# Nanobody substitutions at the surface of a bacterial mRNA interferase

The target is a bacterial mRNA interferase: MKTFQCAQIWLVNFDPSFGHEYQKIRPALIIQHEDYIASGNLLTVIPISSQIVNPSELDILITANSRNRLMKNSLLKTKQISSFDKKRFIKLIGRADSEIMAKMNSHLQRFICGK

The starting nanobody, numbered sequentially along its chain: QVQLVETGGGLVQPGGSLRLSCTASGFTGDDIIHRWVRQAPGKGLEWLSGIFGYYDLTTYADSVKGRFTISRDNAKNTLYLQMNSLQPDDTAVYFCAASEPDDGDFYGSIDDLEYWGQGTQVTVSS

The two are predicted to dock like this:
């Protein structure tokens, strides 16, 4: 039985997908608040990409380390926020630290309309 | 130059077992996604299994799950496919293939495979 927590990084199956959506199995960061994780079938995530050339506005650099277990320094693609079925989640690989989570929250506030 | 060399094919009776080996050169480390693929006579390519050692991830096609086991020996830079309970419809040329991760692609696709071995014949027959 898979147990999910906020700030975990999982390998997630993004397929099937359409158009310019991310595809294949990729790392993604769970950003859903802990209080809402157990009660549903969906998890809100932000994908992580190792293509770090020409970052978009609101991307966040994540330096690869032993806690997040990313293969390479990567970008958190904040504007590509998605809600996925828990069945898409394949393997826990690590966790983001509190600095990354704080930056993510700040960038999301700039991205999401509303206060 | 990248090379993949399969060995271990041959003739085996139904219900038998066989272990294929694939020696890789020109790659280093566990950041390579390795796969086994087969082509039965007159048919297209069929992905069987993949391994990505960095995350200890192994994947299998439903057609071979429970019968085939993929593994890797990092010291020997060798990929293995242990095949058990072989049946005549497992007769095929078996290929070792590899790719570098393309922004996190870890299993299930043969469209991104950059490097291929020459293949080894497996024949399951009485």
């Amino acid at each position: 039985m898979k147990t999910f927590q906020c700030a975990q990084i999982w390998l997630v199956n993004f397929d099937p997908s359409f158009g310019h959506e991310y595809q294949k199995i990729r790392p993604a960061l769970i950003i859903q608040h802990e209080d809402y994780i157990a009660s549903g079938n969906l998890l809100t995530v932000i994908p992580i990409s190792s293509q770090i050339v020409n970052p978009s506005e609101l991307d966040i650099l994540i330096t690869a380390n032993s806690r997040n277990r990313l293969m390479k320094n990567s970008l958190l693609k904040t504007k590509q926020i998605s809600s996925f079925d828990k069945k898409r989640f394949i393997k826990l690989i690590g966790r983001a630290d509190s600095e990354i989570m704080a930056k993510m929250n700040s960038h999301l506030q700039r991205f999401i309309c509303g206060k | 130059q990248v090379q993949l060399v399969e060995t271990g094919g041959g003739l085996v009776q139904p219900g038998g077992s066989l272990r294929l080996s694939c020696t890789a050169s020109g790659f280093t480390g566990d950041d390579i996604i390795h796969r086994w693929v087969r082509q039965a006579p007159g048919k297209g390519l069929e992905w069987l299994s993949g391994i990505f050692g960095y995350y200890d991830l192994t994947t299998y096609a439903d057609s071979v799950k429970g019968r085939f086991t993929i593994s890797r020996d990092n010291a020997k830079n060798t990929l293995y496919l242990q095949m058990n309970s072989l049946q005549p419809d497992d007769t095929a040329v078996y290929f070792c293939a590899a790719s570098e991760p393309d922004d996190g692609d870890f299993y299930g696709s043969i469209d991104d495979l950059e490097y291929w071995g020459q293949g080894t014949q497996v024949t399951v027959s009485s």

All structures and binding changes here are a computational model's predictions, and none has been measured.

## CDR3 at target K24, CDR2 at target M71

The first design makes the substitution D105->I in CDR3, where the aspartate lies against target K24 and forms a salt bridge with it. This substitution is predicted to favor binding, and the design becomes the incumbent, the best so far and the base for further changes. The salt bridge is gone, and I105 instead makes a backbone-to-backbone hydrogen bond with target I25. Pairing with that strand may be worth more than a charge pair with a flexible lysine.

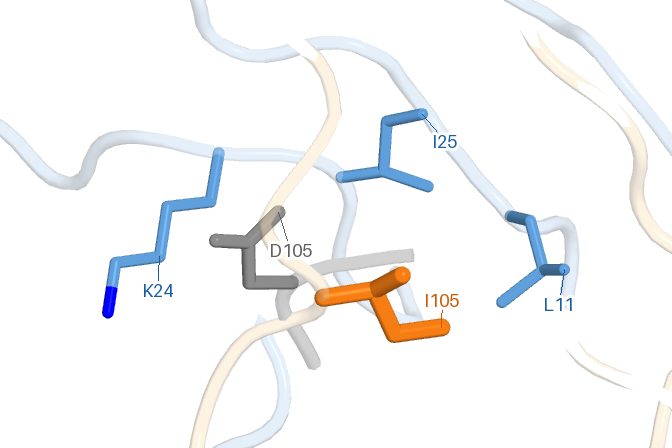
D105->I near target L11, K24 and I25, with the old side chain gray, the new one orange and target residues blue. These views use one predicted model apiece and draw its polar contacts as dashes; the text counts only contacts that most of the models share.

Next comes F52->L in CDR2, where the phenylalanine rests on target M71. Against the incumbent, this variant ranks higher for predicted binding and is kept. Leucine still touches the methionine, while binder Y54 regains a hydrogen bond to the target L70 backbone and binder I105 settles onto target I25. The benefit may come from these adjustments more than from leucine itself.

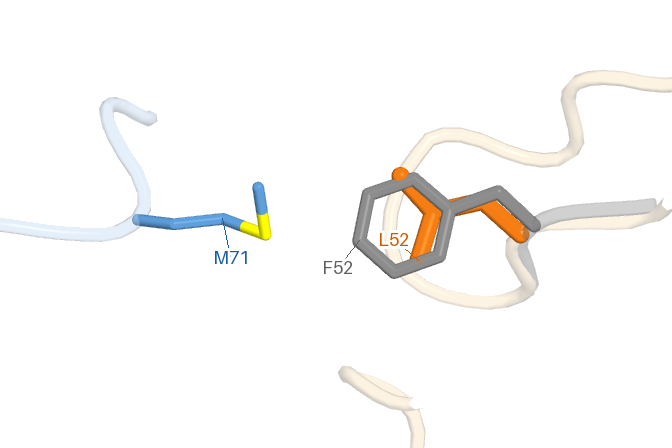
F52->L beside target M71.

Y54->R, Y55->D and D56->L change adjacent CDR2 residues together. Y54 touches target M71 and hydrogen bonds to the L70 backbone. Y55 lies against target L11, R69, M71 and I93, with hydrogen bonds to R69, M71 and K91. D56 holds target K91 through a salt bridge and a backbone hydrogen bond. The prediction is a large impairment, so the incumbent stays. The model cannot place this variant reliably, leaving no new contacts to read. Putting a charge into the largely nonpolar site of Y55 is a plausible cause, though any of the substitutions could contribute.

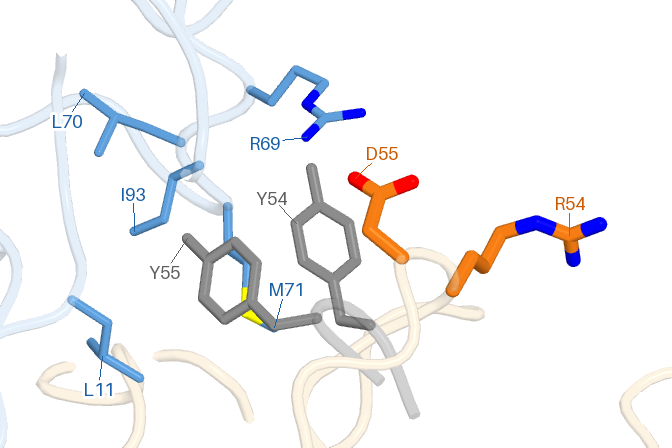
Y55->D and Y54->R with target L11, R69, L70, M71 and I93.

## Around the target's I25 strand and M71 loop

G104->D adds a side chain where the binder's glycine only grazes target K24, I25 and R26. Compared with the incumbent, this design shows a loss of predicted affinity and is dropped. D104 does form a salt bridge with target R26, so the contacts alone do not explain the loss. The loop may need glycine's small size or backbone freedom here.

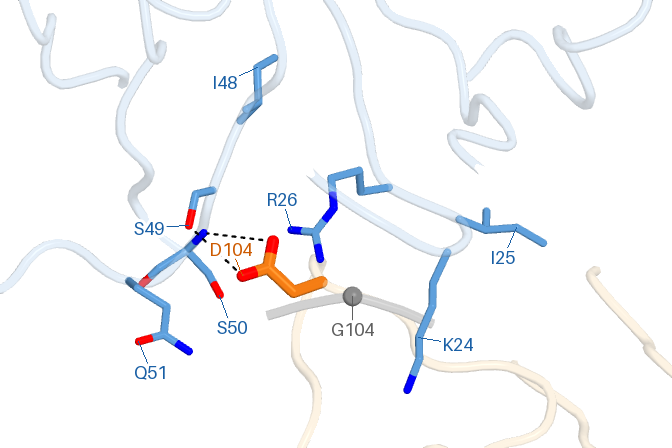
G104->D among target K24 to R26 and I48 to Q51.

Another design combines Y54->R, P101->W and G104->V. Binder Y54 and P101 both lean on target M71, Y54 also bonds to the target L70 backbone, and G104 skims target K24 to R26. In the model, the combination appears to compromise binding severely, and it is discarded. No dependable bound structure emerges. Crowding from the larger CDR3 residues and the loss of the ring at 54 are both possible causes.

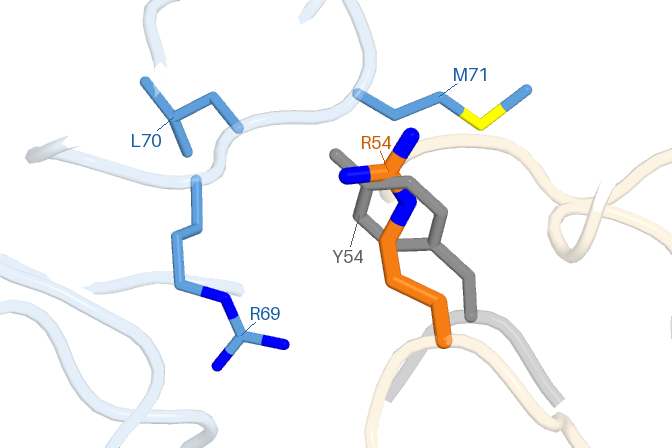
Y54->R beside target R69, L70 and M71.

D31->Q in CDR1 arrives with D102->G and F106->I in CDR3. Beforehand, D31 hardly reaches target M71, D102 forms a salt bridge with target K24, and F106 rests against that lysine. With these substitutions, the modelled association seems to improve, and all are carried forward. Q31 now lies on target M71, I106 keeps the lysine contact, and G102 just brushes target S50 and K72. Binder Y54 loses its hydrogen bond to target L70. No single substitution can take the credit, but once again a salt bridge to target K24 looks dispensable.

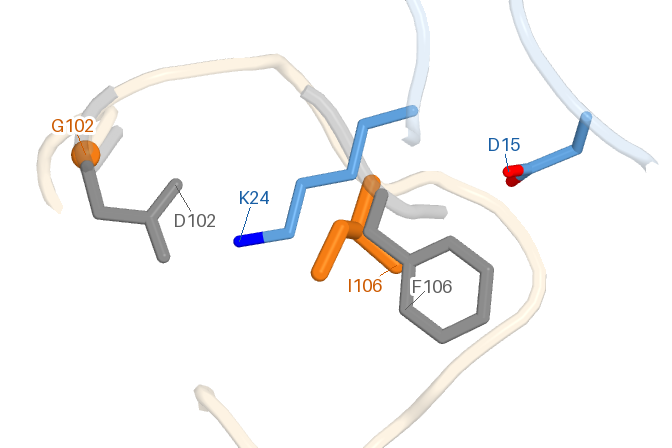
D102->G and F106->I with target D15 and K24.

The next design carries L52->F, Y55->K and Y107->F. L52 touches target M71, Y107 touches target I25, and Y55 sits among target L11, R69, M71 and I93, hydrogen bonding to the backbone of R69 and M71. The set is predicted to strongly disfavor binding and is not kept. Its placement on the target is too uncertain to interpret. Y55->K is the likeliest suspect on chemical grounds, since it exchanges a well-packed ring for a flexible, charged chain, but it is not tested alone.

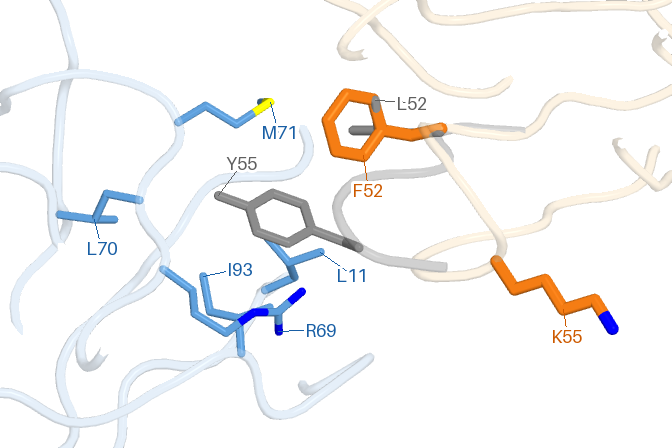
Y55->K and L52->F, laid onto the earlier design's pose, with target L11, R69, L70, M71 and I93.

I105->F and Y107->L both concern target I25, which pairs with the backbone of I105 and touches the side chain of Y107. This variant ranks higher than the incumbent for predicted binding and replaces it. F105 keeps the backbone hydrogen bond and covers target L11 and I25, while L107 makes no lasting contact. Binder L52 eases away from target M71, and binder P101 loses a backbone hydrogen bond to target K72. The new ring on a hydrophobic patch is a reasonable explanation, although the substitutions are not separated.

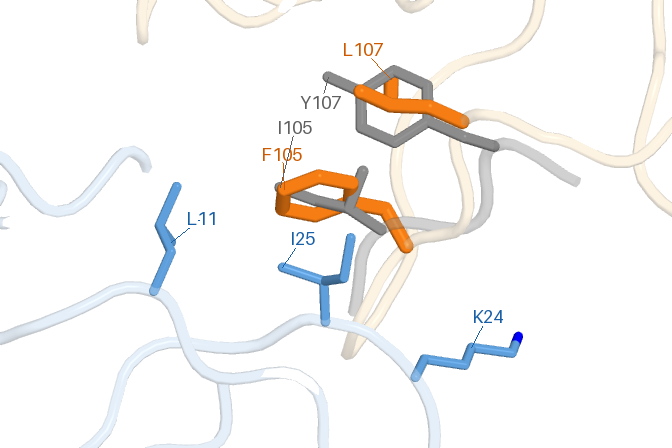
I105->F and Y107->L with target L11, K24 and I25.

D103->W, G104->A and I106->D follow. D103 has a salt bridge and a backbone hydrogen bond to target R26, bonds to target S49 and the S50 backbone, and fits against S49 and Q51. G104 has only glancing contacts, and I106 lies on target K24. Relative to the incumbent, this binder loses predicted affinity and is set aside. W103 rests on target R26 and Q51 without the polar bonds, A104 touches target K24 and R26, and D106 scarcely reaches target Q23. Elsewhere, binder L57 trades target L11 and K91 for I25. The new packing probably fails to repay the lost polar network, though the blame may be shared.

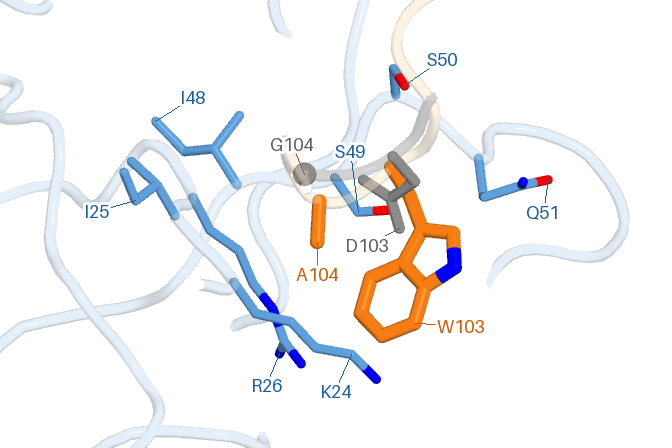
D103->W and G104->A among target K24 to R26 and I48 to Q51.

## The binder residues surrounding target M71

Y54->P replaces a tyrosine that lies on target M71 and hydrogen bonds through its backbone to target R69. The computed verdict is a probable impairment, and a large one, so tyrosine stays. P54 keeps both interactions, binder L57 shifts from target L11 to I90, and binder L107 reaches target I25. These contacts do not account for so large a drop. Proline may strain the CDR2 backbone or cover the methionine less well than an aromatic ring.

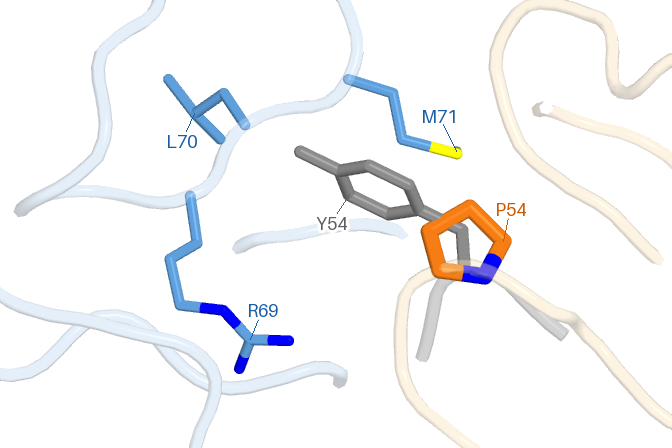
Y54->P beside target R69, L70 and M71.

Q31->D restores the starting residue where glutamine rests on target M71. With this reversion, the predicted association seems to hold, and the incumbent keeps Q31. The aspartate largely lets go of the methionine, while hydrogen bonds return between binder Y54 and target L70 and between binder P101 and target K72. Position 31 seems to matter little, which suggests that the earlier gain owes more to D102->G, F106->I or both.

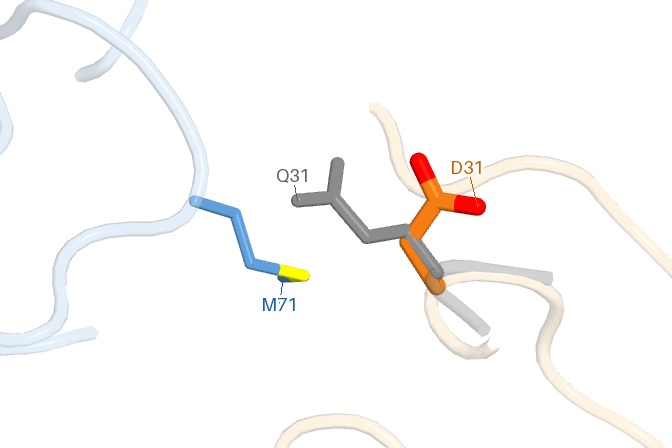
Q31->D beside target M71.

P101->A alters another binder residue that touches target M71. Its predicted influence on binding is about neutral, and proline is retained. Alanine makes the same contact, and binder Q31 and Y54 gain hydrogen bonds to the backbone of target M71 and L70, respectively. A small nonpolar side chain appears sufficient here, even without proline's rigidity.

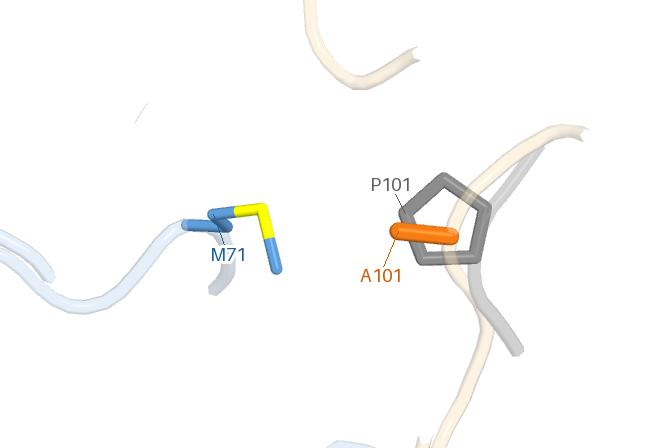
P101->A beside target M71.

## The polar site at target R26 and the hydrophobic surface at L11 and M71

L57->Q is paired with D103->Q. L57 lies against target L11 and K91, and D103 holds its network with target R26 and S49 to Q51. Against the incumbent, the variant ranks far lower for predicted binding and is rejected. Q57 keeps the leucine's partners. Q103 still hydrogen bonds to target R26 and S49 and touches Q51, but loses the salt bridge and the bond to the S50 backbone. Binder Y55 also loses its backbone bond to target K91. The missing charge at 103 may matter, as may the added polarity at 57.

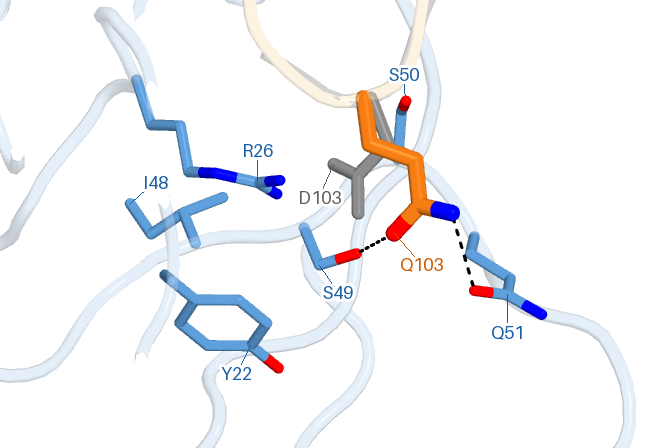
D103->Q with target Y22, R26 and I48 to Q51.

Y54->W enlarges the ring that sits on target M71, at a position whose backbone bonds to target R69. The prediction is a probable wash, so the incumbent stands. W54 preserves those interactions and adds a hydrogen bond to the target R69 backbone. Taken with the proline result, this suggests that either aromatic residue suits the site, with no clear reward for extra size.

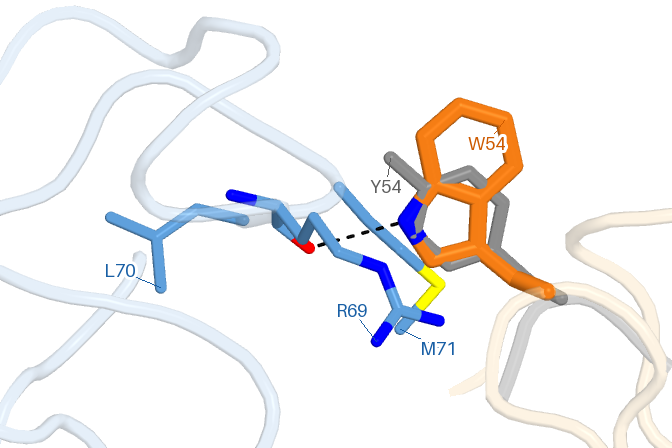
Y54->W beside target R69, L70 and M71.

L52->F is now tried alone, in a background where the leucine only brushes target M71. The binder shows essentially no change in predicted affinity, and L52 remains. Phenylalanine restores packing against the methionine without an evident benefit. Leucine's earlier advantage therefore seems to depend on the surrounding residues, several of which have since changed.

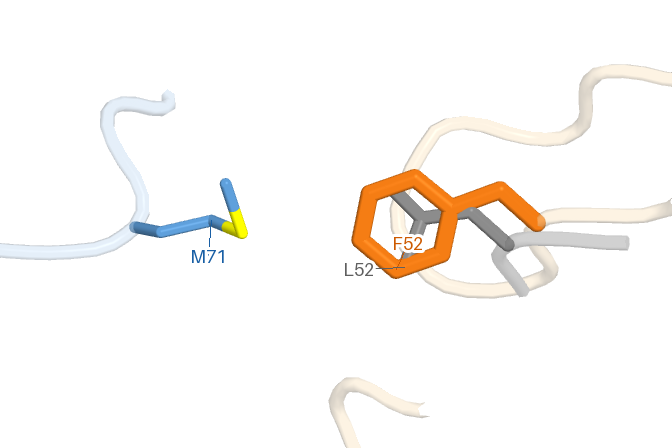
L52->F beside target M71.

F105->Y adds a hydroxyl to the residue that covers target L11 and I25 and pairs with the I25 backbone. In the model this appears neutral, and it is not adopted. Y105 keeps those contacts and also reaches target P27 and M71. Binder L52 regains the methionine, while binder L57 loses target L11 and K91. The gains and losses may simply offset each other.

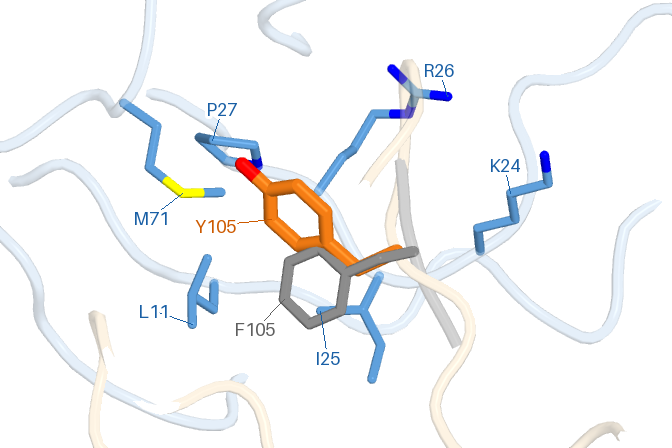
F105->Y with target L11, K24 to P27 and M71.

L57->N and D103->E replace the leucine lying on target L11 and K91 and the aspartate bonded to target R26, S49 and S50. With this pair, the modelled association seems to deteriorate sharply, and the incumbent stays. N57 makes only faint contact with target I90 and K91. E103 keeps the salt bridge to target R26 and hydrogen bonds with S49, S50 and Q51, so retaining the charge is not enough to protect this design. Lost hydrophobic packing at 57, strain from the longer acid at 103, or both could be responsible.

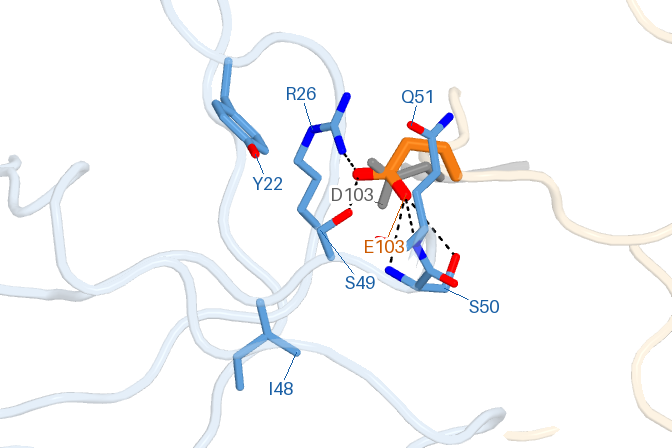
D103->E with target Y22, R26 and I48 to Q51.

## The whole interface

The best design overall is the one produced by I105->F and Y107->L. Relative to the start, it carries D31->Q, F52->L, D102->G, D105->F, F106->I and Y107->L. It ranks far higher for predicted binding, and its interface is modelled with confidence.

Its sequence is: QVQLVETGGGLVQPGGSLRLSCTASGFTGDQIIHRWVRQAPGKGLEWLSGILGYYDLTTYADSVKGRFTISRDNAKNTLYLQMNSLQPDDTAVYFCAASEPGDGFILGSIDDLEYWGQGTQVTVSS

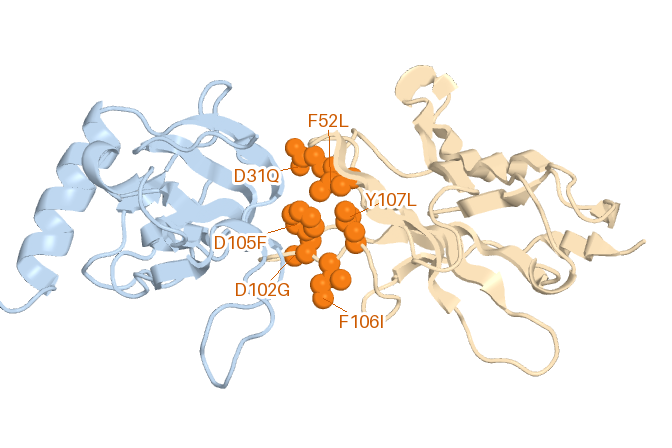
The final complex, with the target pale blue, the binder pale orange and side chains that differ from the start as orange spheres.

The predictions favor a binder that covers the target's hydrophobic L11, I25, M71 and I93 while hydrogen bonding to nearby backbone. In CDR2, that means tyrosine or tryptophan at 54, tyrosine at 55 and leucine at 57, with the backbone of D56 bonding to target K91. In CDR3, it means aspartate at 103 for the polar site around target R26, glycine at 104, and phenylalanine or tyrosine at 105. The case for binder Y55, L57 and D103 rests on their contacts and on combined substitutions, since none is changed alone.

Binder positions 31, 52 and 101 tolerate the modest single substitutions tried in the best design, and salt bridges to target K24 appear optional. The predictions disfavor proline at 54 and aspartate at 104, along with combinations that put charges at 54 or 55, make 57 polar or replace D103. An added contact does not by itself improve predicted binding, so the models favor preserving the aromatic packing and the fit of D103 before reaching for more.